Biochemist: The target is a fasciclin domain-containing protein from Flavobacteriaceae, with this sequence: MRKYILTLGLVAAIFIGCEKQDYLIDGGVHDTKVDMTTYEYLQTNAVFDTLLLLIDRAGLKETINGDVTFFPPTDFSIKDYVTKRRGDTIAQNPFTDFTLEDIPVETLRDSLQMYIIPGKVNRDDLTEDQQVHETLLGTQVGVALIPVDDIYSTIVSTWPEYVFFTNIIGAGLDVPGTVPPEEELDIRNVCQTSGIETNTGVIHVLENSHTMFYYVQTHFSEL

The starting design is a 64-residue minibinder: MDYKKFFNSFLGAARKNKASPEVLEELRRLAREFQRTGDEKVLARFFKVFREFMAEVRARRAAQ

In silico complex, binder last:
Amino acid sequence: MRKYILTLGLVAAIFIGCEKQDYLIDGGVHDTKVDMTTYEYLQTNAVFDTLLLLIDRAGLKETINGDVTFFPPTDFSIKDYVTKRRGDTIAQNPFTDFTLEDIPVETLRDSLQMYIIPGKVNRDDLTEDQQVHETLLGTQVGVALIPVDDIYSTIVSTWPEYVFFTNIIGAGLDVPGTVPPEEELDIRNVCQTSGIETNTGVIHVLENSHTMFYYVQTHFSEL
Amino acid sequence: MDYKKFFNSFLGAARKNKASPEVLEELRRLAREFQRTGDEKVLARFFKVFREFMAEVRARRAAQ
Repeated sequence: MRKYILTLGLVAAIFIGCEKQDYLIDGGVHDTKVDMTTYEYLQTNAVFDTLLLLIDRAGLKETINGDVTFFPPTDFSIKDYVTKRRGDTIAQNPFTDFTLEDIPVETLRDSLQMYIIPGKVNRDDLTEDQQVHETLLGTQVGVALIPVDDIYSTIVSTWPEYVFFTNIIGAGLDVPGTVPPEEELDIRNVCQTSGIETNTGVIHVLENSHTMFYYVQTHFSEL
Repeated sequence: MDYKKFFNSFLGAARKNKASPEVLEELRRLAREFQRTGDEKVLARFFKVFREFMAEVRARRAAQ
């Protein structure tokens, strides 16, 4: 009856429960204010339970509760990363494995800061043109609010607007007047829930299909 | 494994902040070593080099 045993079972149940709960963010909540910190807001939905363990381990609780805009990946994004990383690790050496505990604390702290920009960037601050922001780590992201013609737009007279989060990869600097190589094309993800104003900052939740840390497993599928 | 896009976001940011050829080559070397080995210590060194470079960049901006 130890809390540690329940925590281990909770991690496994979180991945199973996240599949049942991924529809909690279906179509998303937008433009709301909540009387809680950013960390407290994430605690209200089990889809962030693993993320919160990573945030705690990385020592980033006070950082996300600061005057920042956080683009949290969901636990589905984390599961996809672990699955892909394990597959590649085992393919290189079948006597090895990969778990989240294999990520050093400093690496985890650095990489999670790719999802944090200073200051509040909310939906009213955005247009269809990407705003370039520097993450706390020092990488660059674009943020835009884009109307999308989805299957349900015929119910309303205007297209719903979604926040898009773009990881800026090498493009533009290298090649005036030419197309960048495929490996330098930016990666864009939609936010399924956005414009959550907390007591201290802003949250825009990334889509479940975003693979955490932008990890790409391309060689596995050829076998 | 193909980590190219992951590492290119850092190389792009370093280049945009006018990183020296030595910093860029060290980041590239560590990225290639991680892609070959999957060694988390190599990735940690990559992040350390990038973080220290960005700290220098931010210090110069603050001195403006």

How does it sit?

Structural biologist: Mainly on its first and third helices. The binder's Phe6, Phe10, Phe47 and Phe50 cover a patch around the target's Met114 and Leu137. Its Glu40 pairs with the target's Arg85, Arg51 with Asp110, and Arg58 and Arg61 with Glu134. All structures and binding effects here are computed, not measured.

Biochemist: Taking that binder as the template, what about asparagine 8 to arginine with phenylalanine 50 to asparagine?

Structural biologist: The pair is predicted to be harmless, with no real gain, so the template stays. Arg8 trades a hydrogen bond to the target's Glu183 backbone for a salt bridge with Glu184. Asn50 gives up the ring's packing but bonds to the target's Leu137 backbone. Gains and losses may cancel.

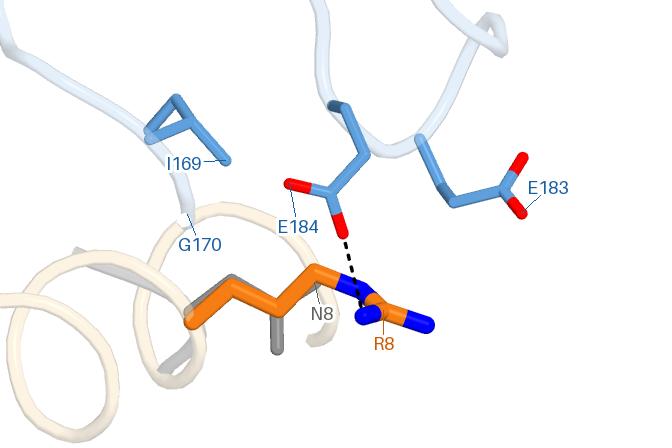
Asparagine 8 (gray) to arginine (orange), with the target's Ile169, Glu183 and Glu184 in blue. In every panel, a dashed line is a polar contact in that particular model; the text counts only contacts that most of the models share.

Biochemist: And asparagine 8 to tyrosine, with glutamate 40 to valine?

Structural biologist: That is predicted to be harmful. Tyr8 lies against the target's Ile169 and Leu173 but loses the Glu183 bond. Val40 still meets the target's Pro104 but cannot pair with Arg85. Either polar loss could matter.

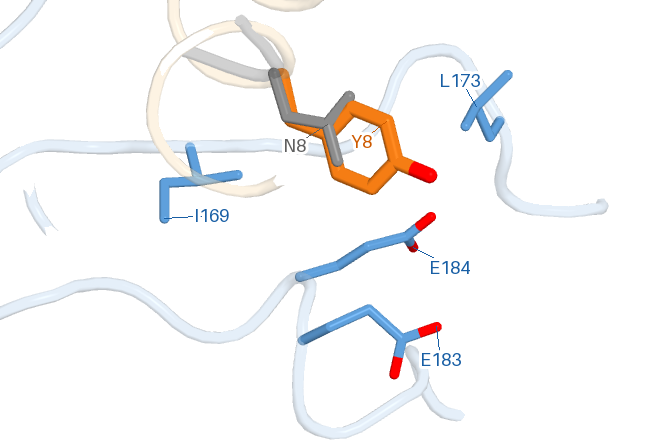
Asparagine 8 to tyrosine, near the target's Ile169, Leu173 and Glu184.

Biochemist: Glutamate 40 to alanine, plus arginine 58 to leucine?

Structural biologist: This variant is predicted to be very harmful, and its placement is unreliable. Neither replacement can keep the template's salt bridges to the target's Arg85 and Glu134, so it plausibly loses an anchor at each end of the third helix.

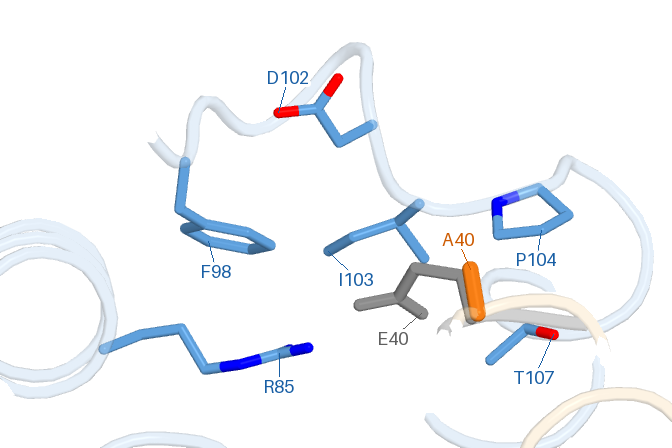
Glutamate 40 to alanine, overlaid on the template's pose near the target's Arg85 and Pro104.

Biochemist: What of phenylalanine 6 to arginine and arginine 15 to tyrosine?

Structural biologist: Together they are predicted to be harmful. Arg6 bonds to the target's Ser111 but leaves Met114, and the binder's Phe47 loses some packing. Position 15 makes no lasting contact either way, so I suspect the charge entering an oily patch.

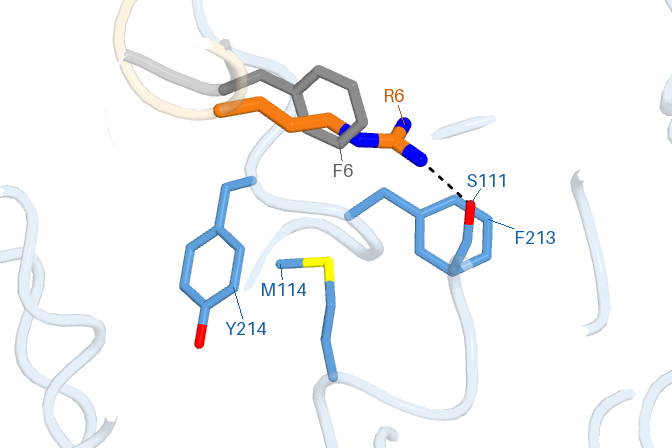
Phenylalanine 6 to arginine, beside the target's Ser111, Met114 and Phe213.

Biochemist: Suppose we take lysine 5 to tyrosine, alanine 13 to threonine, arginine 15 to alanine and methionine 54 to serine.

Structural biologist: The combination is predicted to be severely harmful. Tyr5 keeps the target's Ile169 and Ile187 but drops lysine's bonds to the Glu182 and Leu185 backbone, while Ser54 only grazes the target's Gly138. Thr13's new bond to the target's Gln140 backbone apparently cannot compensate, and position 15 stays uninvolved.

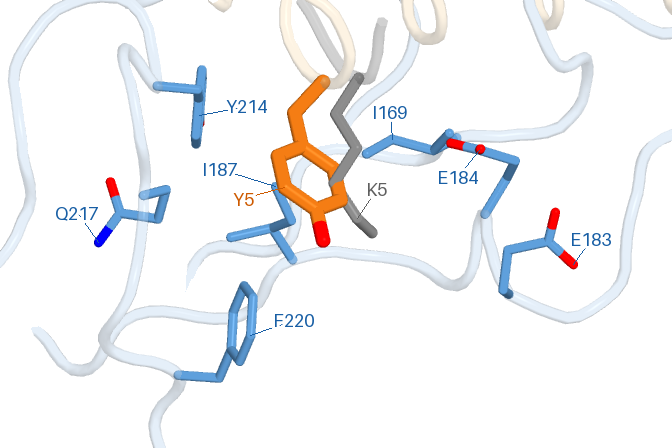
Lysine 5 to tyrosine, by the target's Ile169, Glu183 and Ile187.

Biochemist: How about lysine 4 to arginine, arginine 15 to valine, glutamate 40 to lysine and alanine 44 to isoleucine?

Structural biologist: That set is predicted to be very harmful, with no trustworthy binding arrangement. Lys40 would put a positive charge where glutamate paired with the target's Arg85. Repulsion is plausible, though the other changes may contribute.

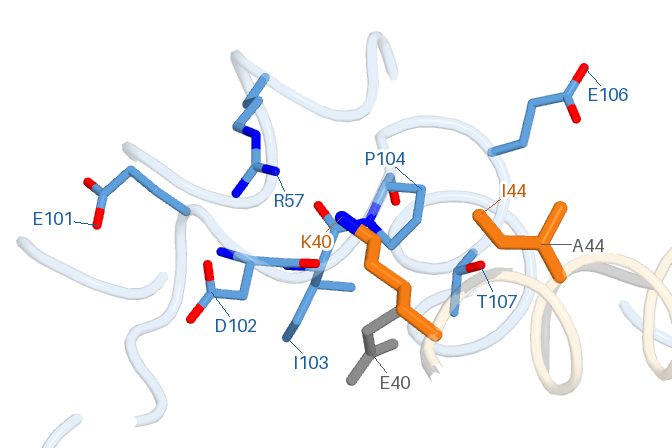
Glutamate 40 to lysine and alanine 44 to isoleucine, overlaid on the template's pose near the target's Pro104 and Thr107.

Biochemist: Phenylalanine 34 to glutamine, with phenylalanine 50 to methionine?

Structural biologist: These are predicted to be harmful. Gln34 loses a faint contact with the target's Arg85, and Met50 lets go of the target's Leu137, Gly138 and Thr139. Asparagine at 50 kept a hold through a hydrogen bond, which may be why it was tolerated.

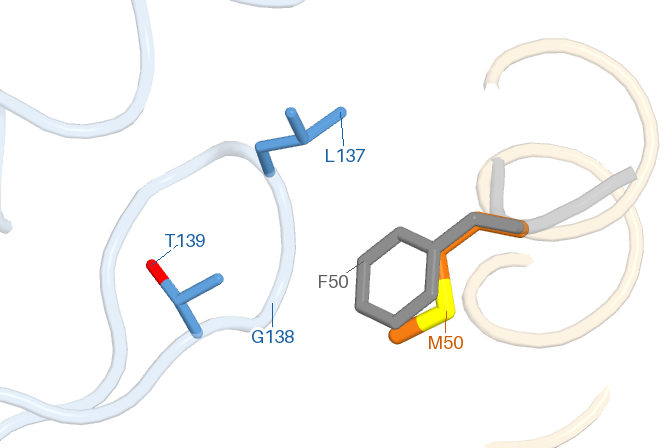
Phenylalanine 50 to methionine, facing the target's Leu137, Gly138 and Thr139.

Biochemist: Now methionine 1 to tyrosine, lysine 5 to aspartate, lysine 16 to leucine and phenylalanine 34 to glutamine?

Structural biologist: The effect is predicted to be harmful. Asp5 loses lysine's backbone bonds and brings a negative charge to an acidic target loop. Leu16 still touches the target's Gln140 but cannot hydrogen-bond with its side chain. Tyr1 gains a backbone bond to the target's Thr218, and Gln34 again makes no stable contact.

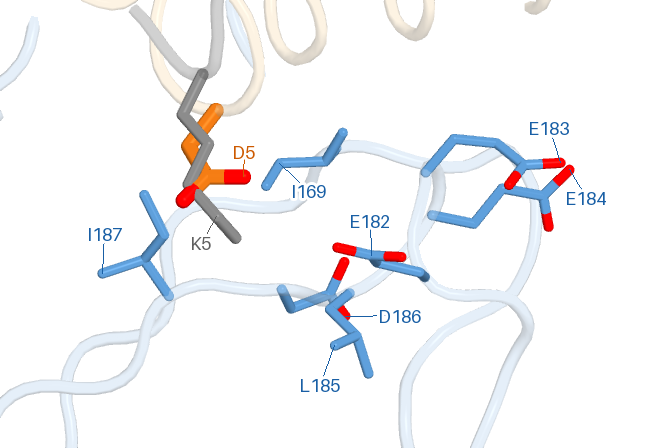
Lysine 5 to aspartate, near the target's Glu182, Glu183 and Glu184.

Biochemist: And tyrosine 3 to methionine, glutamate 40 to histidine, phenylalanine 50 to methionine and arginine 51 to histidine?

Structural biologist: This is predicted to be strongly harmful, leaving the binder's position uncertain. The original residues bonded to the target's Tyr215, Arg85 and Asp110 and covered Leu137, so I cannot single out one loss.

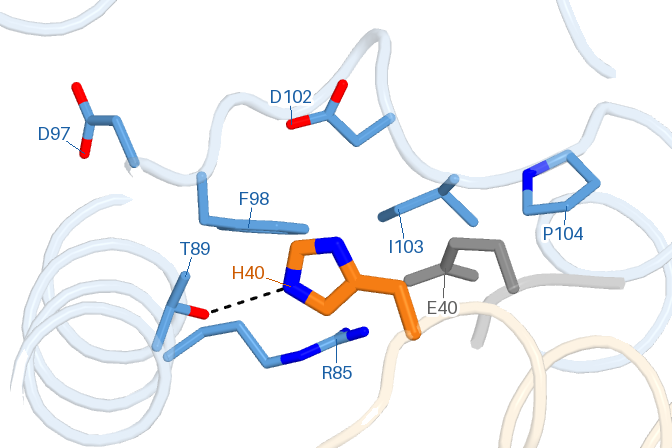
Glutamate 40 to histidine, with the target's Arg85, Phe98 and Pro104.

Biochemist: What happens with asparagine 8 to leucine and arginine 58 to lysine?

Structural biologist: The pair is predicted to be very harmful. Leu8 touches the target's Glu183 without bonding. Lys58 keeps the target's Leu136 backbone but loses Glu134 and Thr135. Arginine's broad, branched tip probably reaches partners that lysine cannot hold simultaneously.

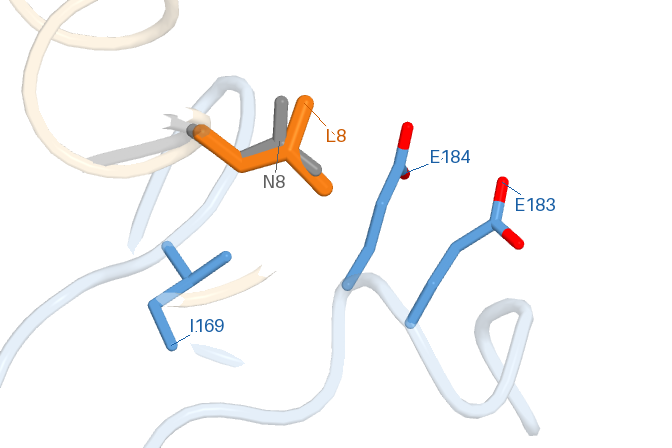
Asparagine 8 to leucine, beside the target's Ile169 and Glu183.

Biochemist: Aspartate 2 to asparagine, with lysine 16 to arginine?

Structural biologist: This variant is predicted to be helpful and becomes the template. Arg16 keeps lysine's bond to the target's Gln140, adds one to the Gly170 backbone and rests against Gly172. Position 2 only loses a marginal contact, so arginine is the likelier contributor.

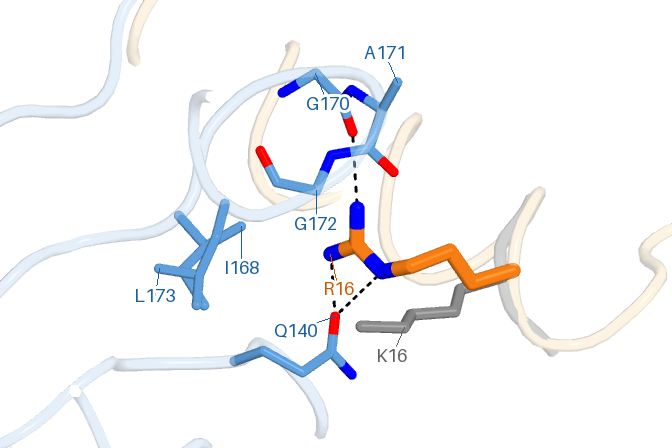
Lysine 16 to arginine, with the target's Gln140, Gly170 and Gly172.

Biochemist: From there, methionine 1 to glutamate and arginine 16 to tryptophan?

Structural biologist: That is predicted to be severely harmful. Trp16 covers the target's Gln140, Ala171 and Gly172 but makes neither of arginine's hydrogen bonds, suggesting bulk is no substitute. Glu1 stays off the target, and the binder's Phe10 and Phe47 lose some packing.

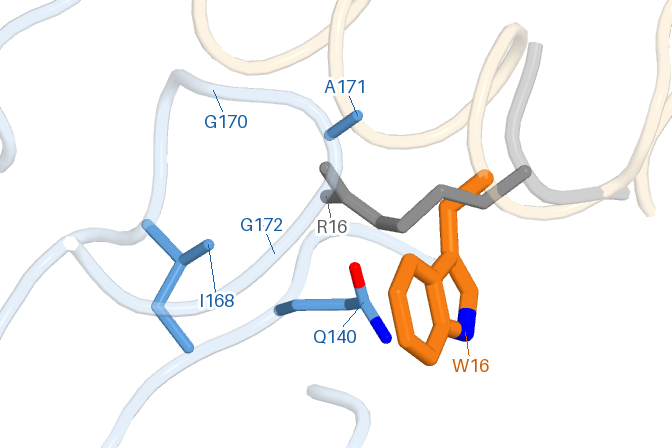
Arginine 16 to tryptophan, against the target's Gln140, Ala171 and Gly172.

Biochemist: Phenylalanine 6 to leucine, with serine 9 to lysine?

Structural biologist: Together they are predicted to be helpful, giving a new template. Lys9 keeps serine's bond to the target's Asn167, while its longer chain lies along Met114 and Thr139. Leu6 loses the ring's contact with the target's Phe213, so the gain probably comes from lysine.

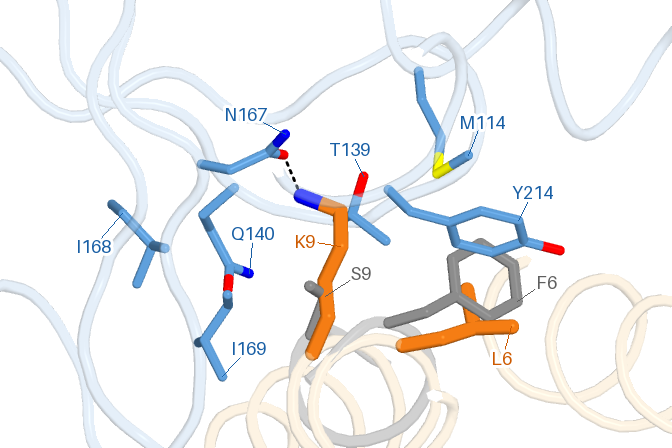
Serine 9 to lysine and phenylalanine 6 to leucine, near the target's Met114, Thr139 and Asn167.

Biochemist: Then leucine 6 to phenylalanine, phenylalanine 34 to tyrosine, glycine 38 to leucine and alanine 44 to proline?

Structural biologist: The set is predicted to be helpful and is carried forward. Phe6 now meets the target's Tyr215. Where contact was marginal, Tyr34 bonds to the target's Arg85, Leu38 nestles against Arg85, Asp88 and Gln92, and Pro44 settles on Pro104. This edge looks better filled, though no change is isolated.

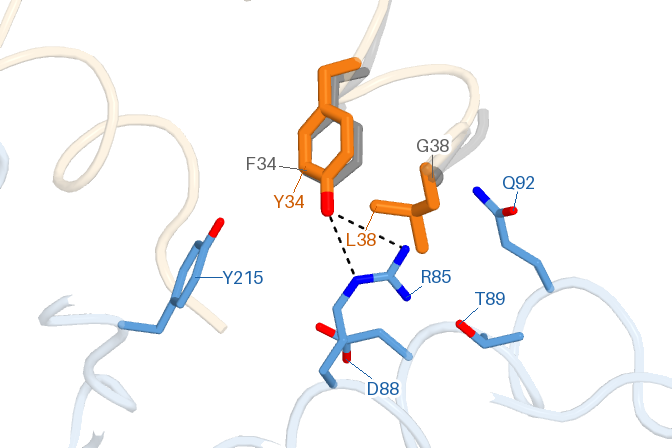
Glycine 38 to leucine and phenylalanine 34 to tyrosine, by the target's Arg85, Asp88 and Gln92.

Biochemist: What about leucine 43 to aspartate and arginine 61 to asparagine?

Structural biologist: This is predicted to be very harmful, and no dependable placement emerges. Asp43 would put a charge where leucine lay against the target's Thr107, and Asn61 cannot form the salt bridge with Glu134. Either could be responsible.

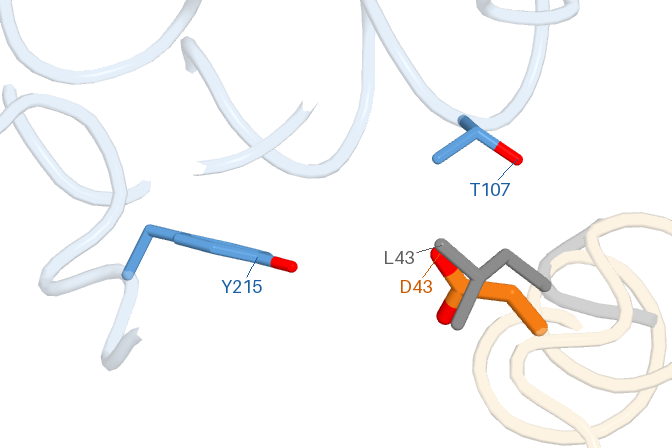
Leucine 43 to aspartate, near the target's Thr107.

Biochemist: Which design is best overall?

Structural biologist: The last template, predicted to be far better than the start, with a confidently modelled interface. It carries Asn2, Lys9, Arg16, Tyr34, Leu38 and Pro44, with Phe6 restored: MNYKKFFNKFLGAARRNKASPEVLEELRRLAREYQRTLDEKVLPRFFKVFREFMAEVRARRAAQ

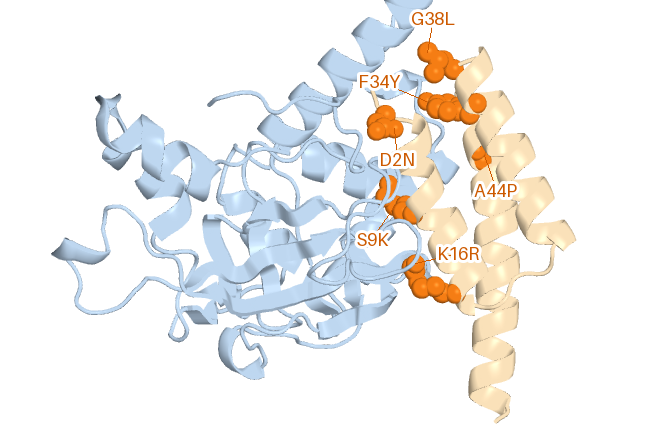
The final complex, target pale blue and binder pale orange, with side chains that differ from the start as orange spheres.

Biochemist: So what does this target want?

Structural biologist: The predictions favor a nonpolar center bordered by matched charges, though every variant combines changes. Keep the binder's Phe10, Leu43, Phe47 and Phe50 over the target's Thr107, Met114 and Leu137 region. Keep Glu40 opposite the target's Arg85, Arg51 opposite Asp110, and Arg58 and Arg61 opposite Glu134. The binder's Lys5, Lys9 and Arg16 offer long chains that both pack and donate hydrogen bonds, while Tyr34, Leu38 and Pro44 fill the edge around the target's Arg85 and Pro104.

The predictions argue against charges at binder positions 6 and 43, removing the acid at 40, lysine at 58, and exchanging the polar groups at 5, 8 or 16 for mere bulk.